# Mutating a minibinder against an archaeal DUF5655 domain-containing protein

The target was a DUF5655 domain-containing protein from Archaea.

Target sequence: MEWVKNPTLLPLWDRLRVIAKEHEGALDLLRDDPGYYKLVRKRSGSQFDPFLAICIQRQHVSLYLTPLYRHPHLTSEMPAVLRTHKTGKCTLRFFAEDDAAIEHVGALLQNSLMAWVEAGLIR

Starting binder sequence: MDELEVLLKAFMGLESGDRRARRIVREFIRRHGLRAVVEIFRDMFGPDGPFDEEDFEEIERSR

Predicted complex (target, then binder):
Amino acid sequence: MEWVKNPTLLPLWDRLRVIAKEHEGALDLLRDDPGYYKLVRKRSGSQFDPFLAICIQRQHVSLYLTPLYRHPHLTSEMPAVLRTHKTGKCTLRFFAEDDAAIEHVGALLQNSLMAWVEAGLIR
Amino acid sequence: MDELEVLLKAFMGLESGDRRARRIVREFIRRHGLRAVVEIFRDMFGPDGPFDEEDFEEIERSR
């Protein structure tokens, strides 16, 4: 499979992936291939509920984060420098490894995880 | 159950070839139309998302 559409984005992808790996204890790792990283809800019977995916695209790295869909406070509470990276309800785009907005991703992921805890999706 | 949340989860499954996800998307296309599903996909994932109208046309035609 061709997950690395642009190899120059691998360092950026890996930086975001390292941040997301801090949350693997509360979630299940479904995929961790170069250019495609995905976390899902831990032990939900026979169902997989995606939490996030981090994917290399042609000119950027996408962070898909499903809690943003049901929990709009996650968007309103994120710093403006990060919020401007939002392109759809569930998607943030990153273009450069040295982007200062990336330092705020960890807090966004923690808040997103807490939203799932409060909704009863994670214990 | 929120239908859009079901569709969101199905969209996330398309990249890995999940056949249940593909079936769910096909049923949404048949009920709501191709254009509506493409517009919802773009709303959720932005204009740079991994699937275009042609991908959804293929899903509509599939068994």

All structures and binding effects described here were predicted by computation, and none was measured.

## 1. Positions 4 and 45

The starting binder was the first template, meaning the best design so far. This mutant changed L to I at position 4, in helix 1, and F to Y at position 45, in helix 3. L4 had rested on target Y69, and F45 on target Y64.

Compared with the template, the mutant showed a large loss of predicted affinity. No reliable bound structure emerged, so neither the branching of isoleucine nor the added hydroxyl of tyrosine could be singled out.

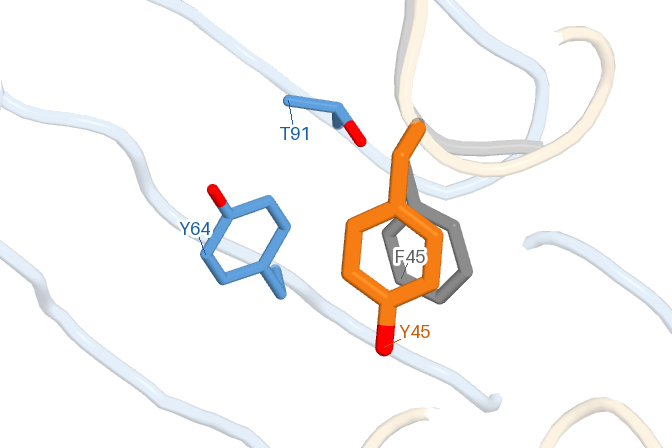
F to Y at binder position 45, with the old side chain in gray, the new one in orange, and target Y64 and T91 in blue. In every panel, a dashed line is a polar contact in that particular model; some don't hold up in repeat predictions, and the text doesn't count them.

## 2. Positions 4 and 15

Two helix 1 residues changed: L to F at position 4 and E to V at position 15. L4 had touched target Y69, while E15 had lain against Y36 on a target strand.

Predicted affinity fell steeply relative to the template, and the binder could not be placed with confidence. Valine is short and favors helices poorly, which may have mattered, but its effect was inseparable from that of phenylalanine.

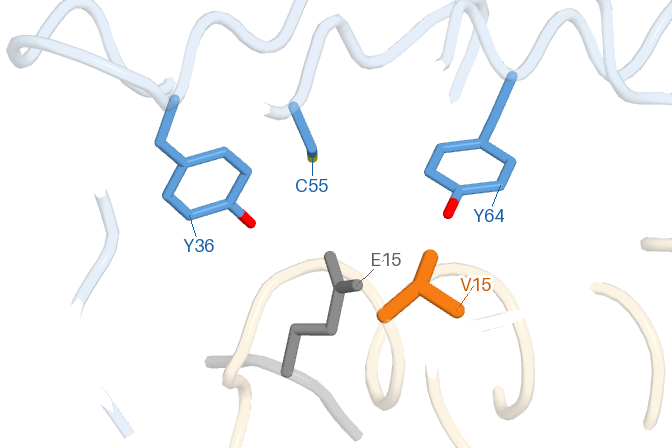
E to V at binder position 15, with target Y36, C55 and Y64.

## 3. Positions 9 and 12

The mutations, both in helix 1, were K to E at position 9 and M to Q at position 12. K9 had contacted target D49 and P50, forming a salt bridge with D49. M12 had packed against target P50, Y64 and T66, with a backbone hydrogen bond to target K38.

Versus the template, this was predicted to be a far weaker binder, and its placement was uncertain. Glutamate might have repelled target D49, and glutamine might have been too polar for the surface that methionine covered.

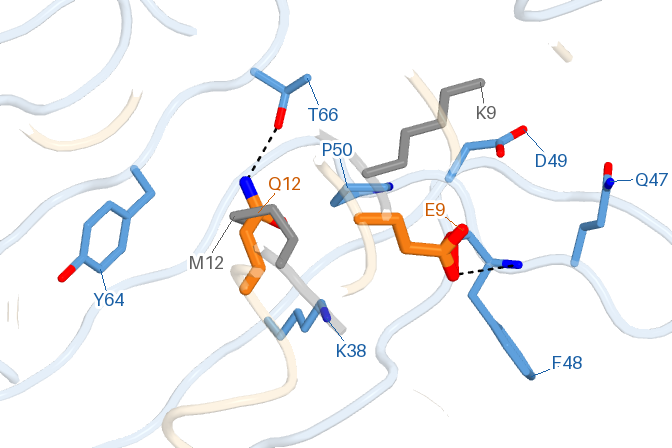
K to E at binder position 9 and M to Q at position 12, with target K38, D49, P50, Y64 and T66.

## 4. Position 44

This mutant changed M to Q at position 44, in helix 3. M44 had leaned on target Y69, while its backbone hydrogen-bonded to the backbone of target loop residues K89 and C90, and also to target T91.

The mutant was predicted to engage the target much less strongly than the template did, and it gave no dependable complex. Glutamine has the same backbone groups, so the result suggested that a hydrophobic side chain was needed to seat this segment.

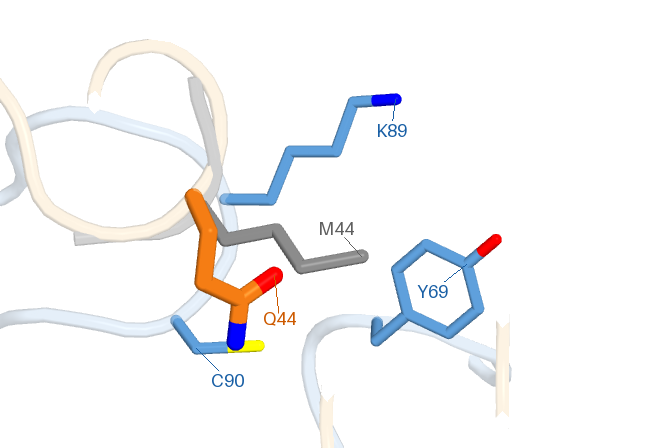
M to Q at binder position 44, with target Y69, K89 and C90.

## 5. Position 9

The mutation was K to W at position 9, replacing the lysine that paired with target D49 and touched target P50.

The predicted effect was weaker binding than the template's. W9 packed on target F48, D49 and P50, but the salt bridge was gone, as was the distant hydrogen bond from binder M44 to target T91. The bulky indole may have nudged the binder out of position, costing more than its packing repaid.

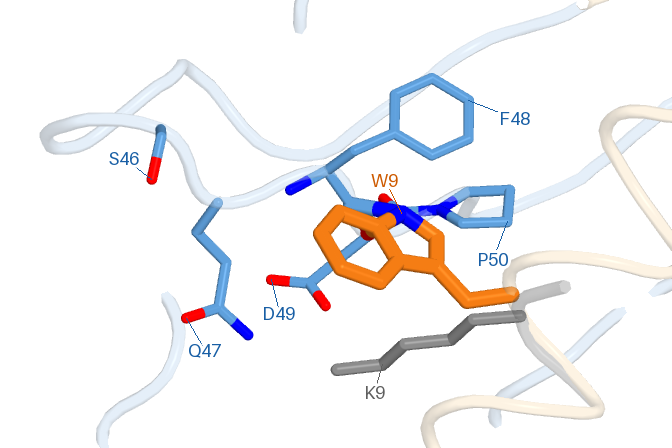
K to W at binder position 9, with target F48, D49 and P50.

## 6. Positions 12 and 49

Here the mutations were M to S at position 12 and G to V at position 49. M12 had covered target P50, Y64 and T66, whereas binder G49, in a loop, had made no lasting contact.

The prediction was a severe impairment relative to the template, with no trustworthy binding arrangement. Serine would probably leave much of methionine's space empty, although valine could also have strained a loop that relied on glycine's flexibility.

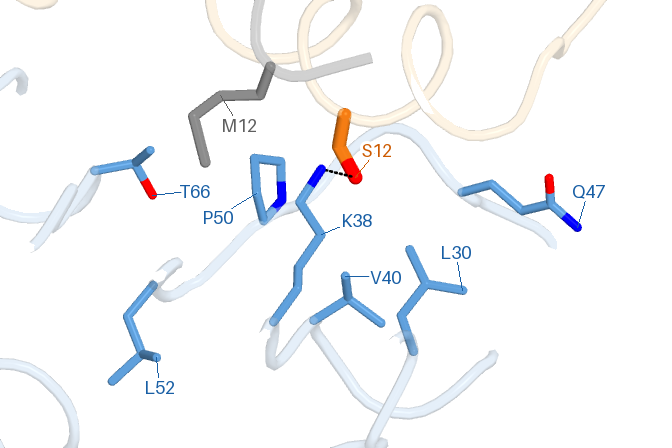
M to S at binder position 12, with target K38, P50, L52 and T66.

## 7. Positions 4 and 11

This mutant carried L to D at position 4 and F to N at position 11, both in helix 1. L4 had lain on target Y69, and F11 had no consistent contact with the target.

In comparison to the template, it showed a major drop in computed affinity, and its position on the target was unresolved. F11 may have supported the binder's own fold, but two hydrophobic residues turned polar together, leaving the cause open.

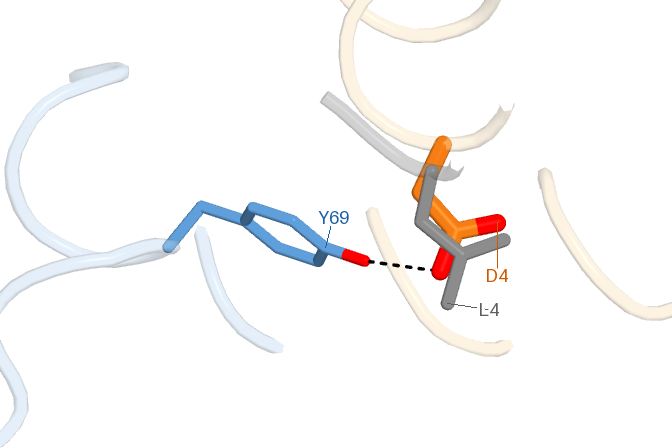
L to D at binder position 4, with target Y69.

## 8. Positions 6 and 16

The mutations were V to L at position 6 and S to D at position 16, both in helix 1. V6 had not regularly touched the target, and S16 had only grazed target R31.

For this mutant, predicted affinity rose sharply over the template's. D16 formed salt bridges with target R31 and K38, and both hydrogen-bonded to and packed on target Y36. Binder E15 also gained contact with target W3. L6 still made no regular contact, so a carboxylate meeting two positive side chains was the likelier explanation, though it was not tested alone. This mutant became the template.

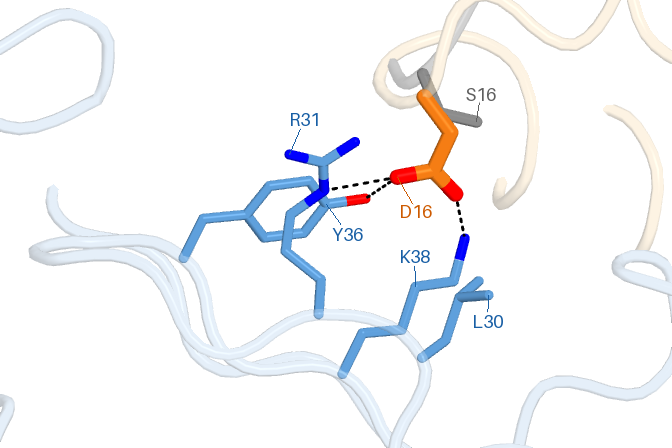
S to D at binder position 16, with target R31, Y36 and K38.

## 9. Positions 5 and 45

This mutant changed E to Y at position 5, in helix 1, and F to G at position 45. E5 had formed a salt bridge with R70 on a target helix. F45 had packed on target Y64, with a backbone hydrogen bond to target T91.

Against the new template, it was expected to be much the weaker binder. Y5 lay against target Y69 and R70 without a salt bridge, and G45 merely brushed target Y64 and R93. Binder M44 lost its backbone hydrogen bonds to target K89 and C90. Trading a ring for flexible glycine plausibly loosened this segment, though the lost charge pair could have contributed.

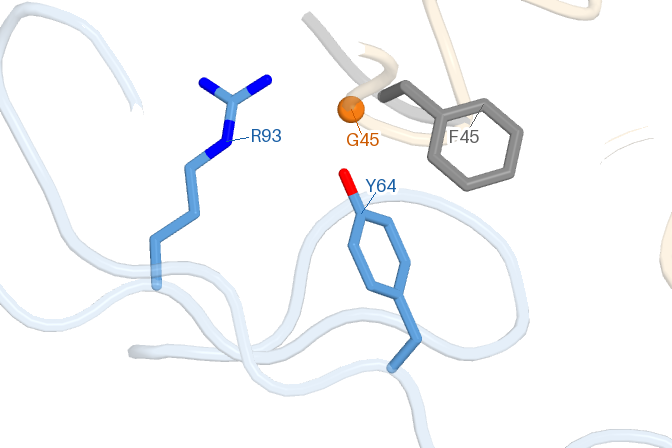
F to G at binder position 45, with the old binder laid onto the new pose, beside target Y64 and R93.

## 10. Position 15

The mutation was E to M at position 15. In the template, E15 had packed against target W3 and Y36.

The mutant was modelled as engaging the target more strongly than the template did. M15 kept both contacts and reached target Y64, which binder P50 now touched as well. A long, flexible, nonpolar side chain presumably suited these three aromatic rings better than a charged one. The mutation was carried into the template.

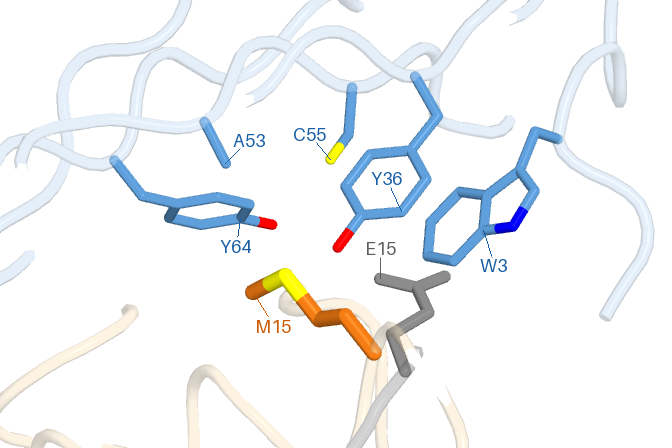
E to M at binder position 15, with target W3, Y36 and Y64.

## 11. Position 4

This mutant changed L to M at position 4, where leucine by now made only glancing contact with target Y69.

Predicted binding was neither clearly stronger nor weaker than the template's. M4 packed more fully on target Y69, but that contact apparently added little. The template kept leucine.

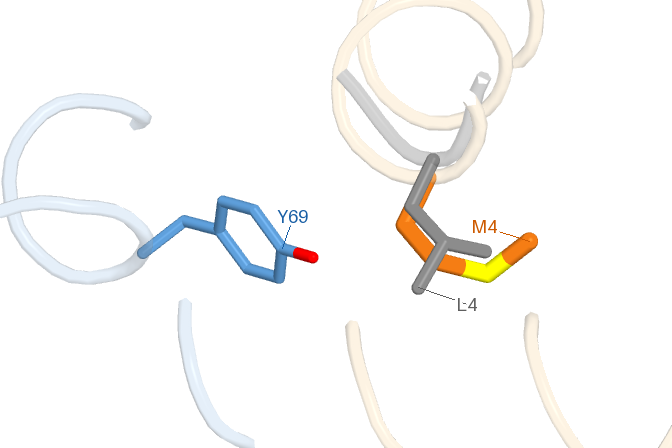
L to M at binder position 4, with target Y69.

## 12. Positions 12 and 16

The mutations were M to S at position 12 and D to W at position 16. M12 had sat on target P50, Y64 and T66, and D16 had linked target R31, Y36 and K38.

A large impairment relative to the template was predicted, and no convincing complex formed. The mutant gave up both a hydrophobic side chain and a charge partner for two basic target residues, and either loss might have sufficed.

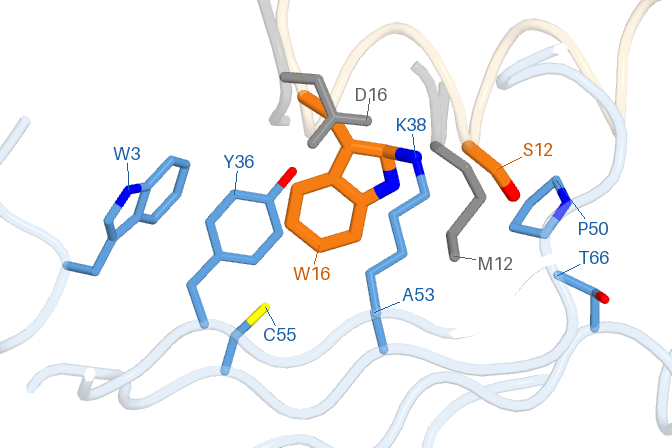
M to S at binder position 12 and D to W at position 16, with target W3, Y36, K38, P50 and T66.

## 13. Positions 16 and 43

This mutant carried D to Q at position 16 and D to Q at position 43, in helix 3. D16 had paired with target R31 and K38. D43 had met target K89 through packing, a salt bridge and a backbone hydrogen bond.

Compared with the template, it showed a heavy loss of expected affinity and could not be placed reliably. Glutamine can hydrogen-bond but cannot form salt bridges, so negative charge probably mattered at one or both positions.

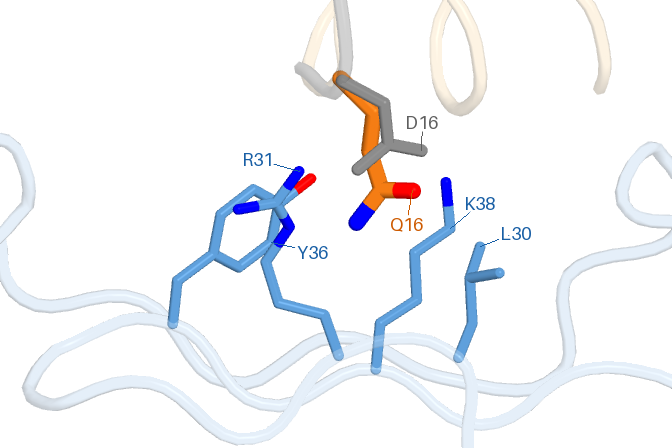
D to Q at binder position 16, with target R31, Y36 and K38.

## 14. Position 4

The mutation was L to A at position 4, shortening a side chain that just reached target Y69.

Predicted affinity stayed about level with the template's. A4 also only skimmed target Y69. With both alanine and methionine tolerated, this position seemed to contribute little, hinting that the earlier double mutants involving it had suffered mainly from their other mutations. Leucine was retained.

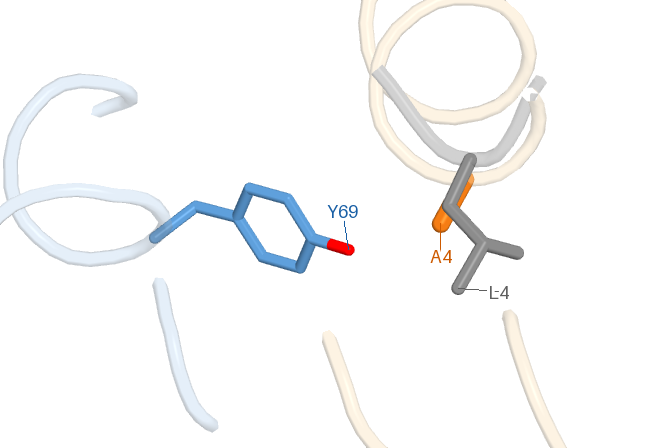
L to A at binder position 4, with target Y69.

## 15. Position 48

This mutant changed D to E at position 48, in a binder loop. D48 had touched target H60 and formed a salt bridge with target R93.

Versus the template, it was computed to be about an equally good binder. E48 kept both interactions, suggesting that the loop and the flexible arginine could absorb an extra methylene group. The template was unchanged.

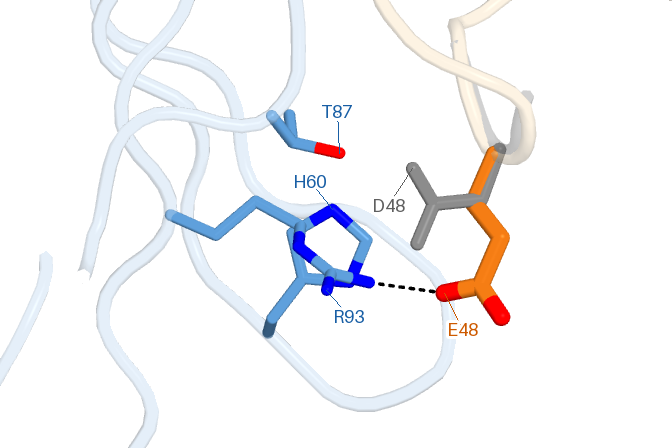
D to E at binder position 48, with target H60, T87 and R93.

## 16. Positions 9 and 44

The mutations were K to Y at position 9 and M to L at position 44. K9 had paired with target D49 and rested on target P50. M44 had packed on target Y69, with backbone hydrogen bonds to target K89, C90 and T91.

This mutant was predicted to bind more strongly than the template did. Y9 formed no salt bridge but packed on target D49, P50 and T66. L44 preserved all of methionine's interactions and added packing on target K89. Tyrosine may have fitted where the larger tryptophan had not, and leucine supplied the hydrophobicity that glutamine lacked, but the credit could not be divided. Both mutations were kept.

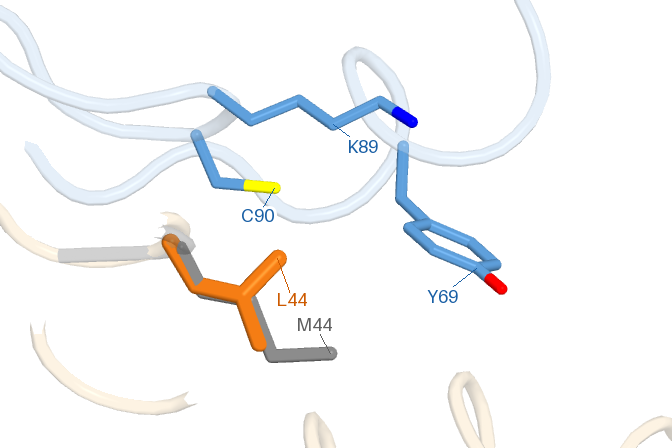
M to L at binder position 44, with target Y69, K89 and C90.

## The resulting design

Mutant 16 was the best design overall, with a confidently modelled interface and far stronger predicted binding than the starting binder. It carried V to L at position 6, K to Y at 9, E to M at 15, S to D at 16 and M to L at 44.

Final binder sequence: MDELELLLYAFMGLMDGDRRARRIVREFIRRHGLRAVVEIFRDLFGPDGPFDEEDFEEIERSR

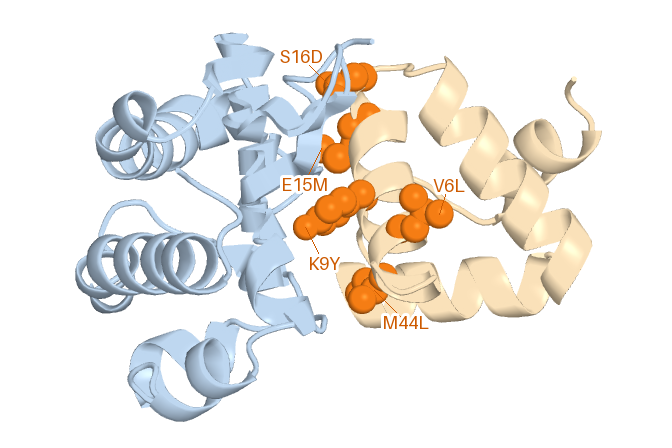
The whole final complex, with the target pale blue, the binder pale orange, and side chains that differ from the start as orange spheres.

## What this target wants from a binder

The predictions favored hydrophobic packing along binder helix 1: L8 (never mutated) on target T66, Y69 and C90, M12 on target P50, Y64 and T66, and M15 among target W3, Y36 and Y64. In helix 3, they favored leucine or methionine at position 44 and phenylalanine at 45, with the backbone of binder residues 43 to 45 hydrogen-bonded to target residues 89 to 91.

Acidic binder residues complemented the target's positive charges: D16 beside R31 and K38, E5 beside R70, and either D or E at position 48 beside R93. Binder position 4 accepted leucine, methionine or alanine, and position 9 did well with tyrosine when accompanied by L44.

The clearest things to avoid were glutamine at binder position 44 and tryptophan at 9. The predictions also argued against polar residues at 12, loss of the charge at 16, and glycine or tyrosine at 45, although those warnings rested on double mutants.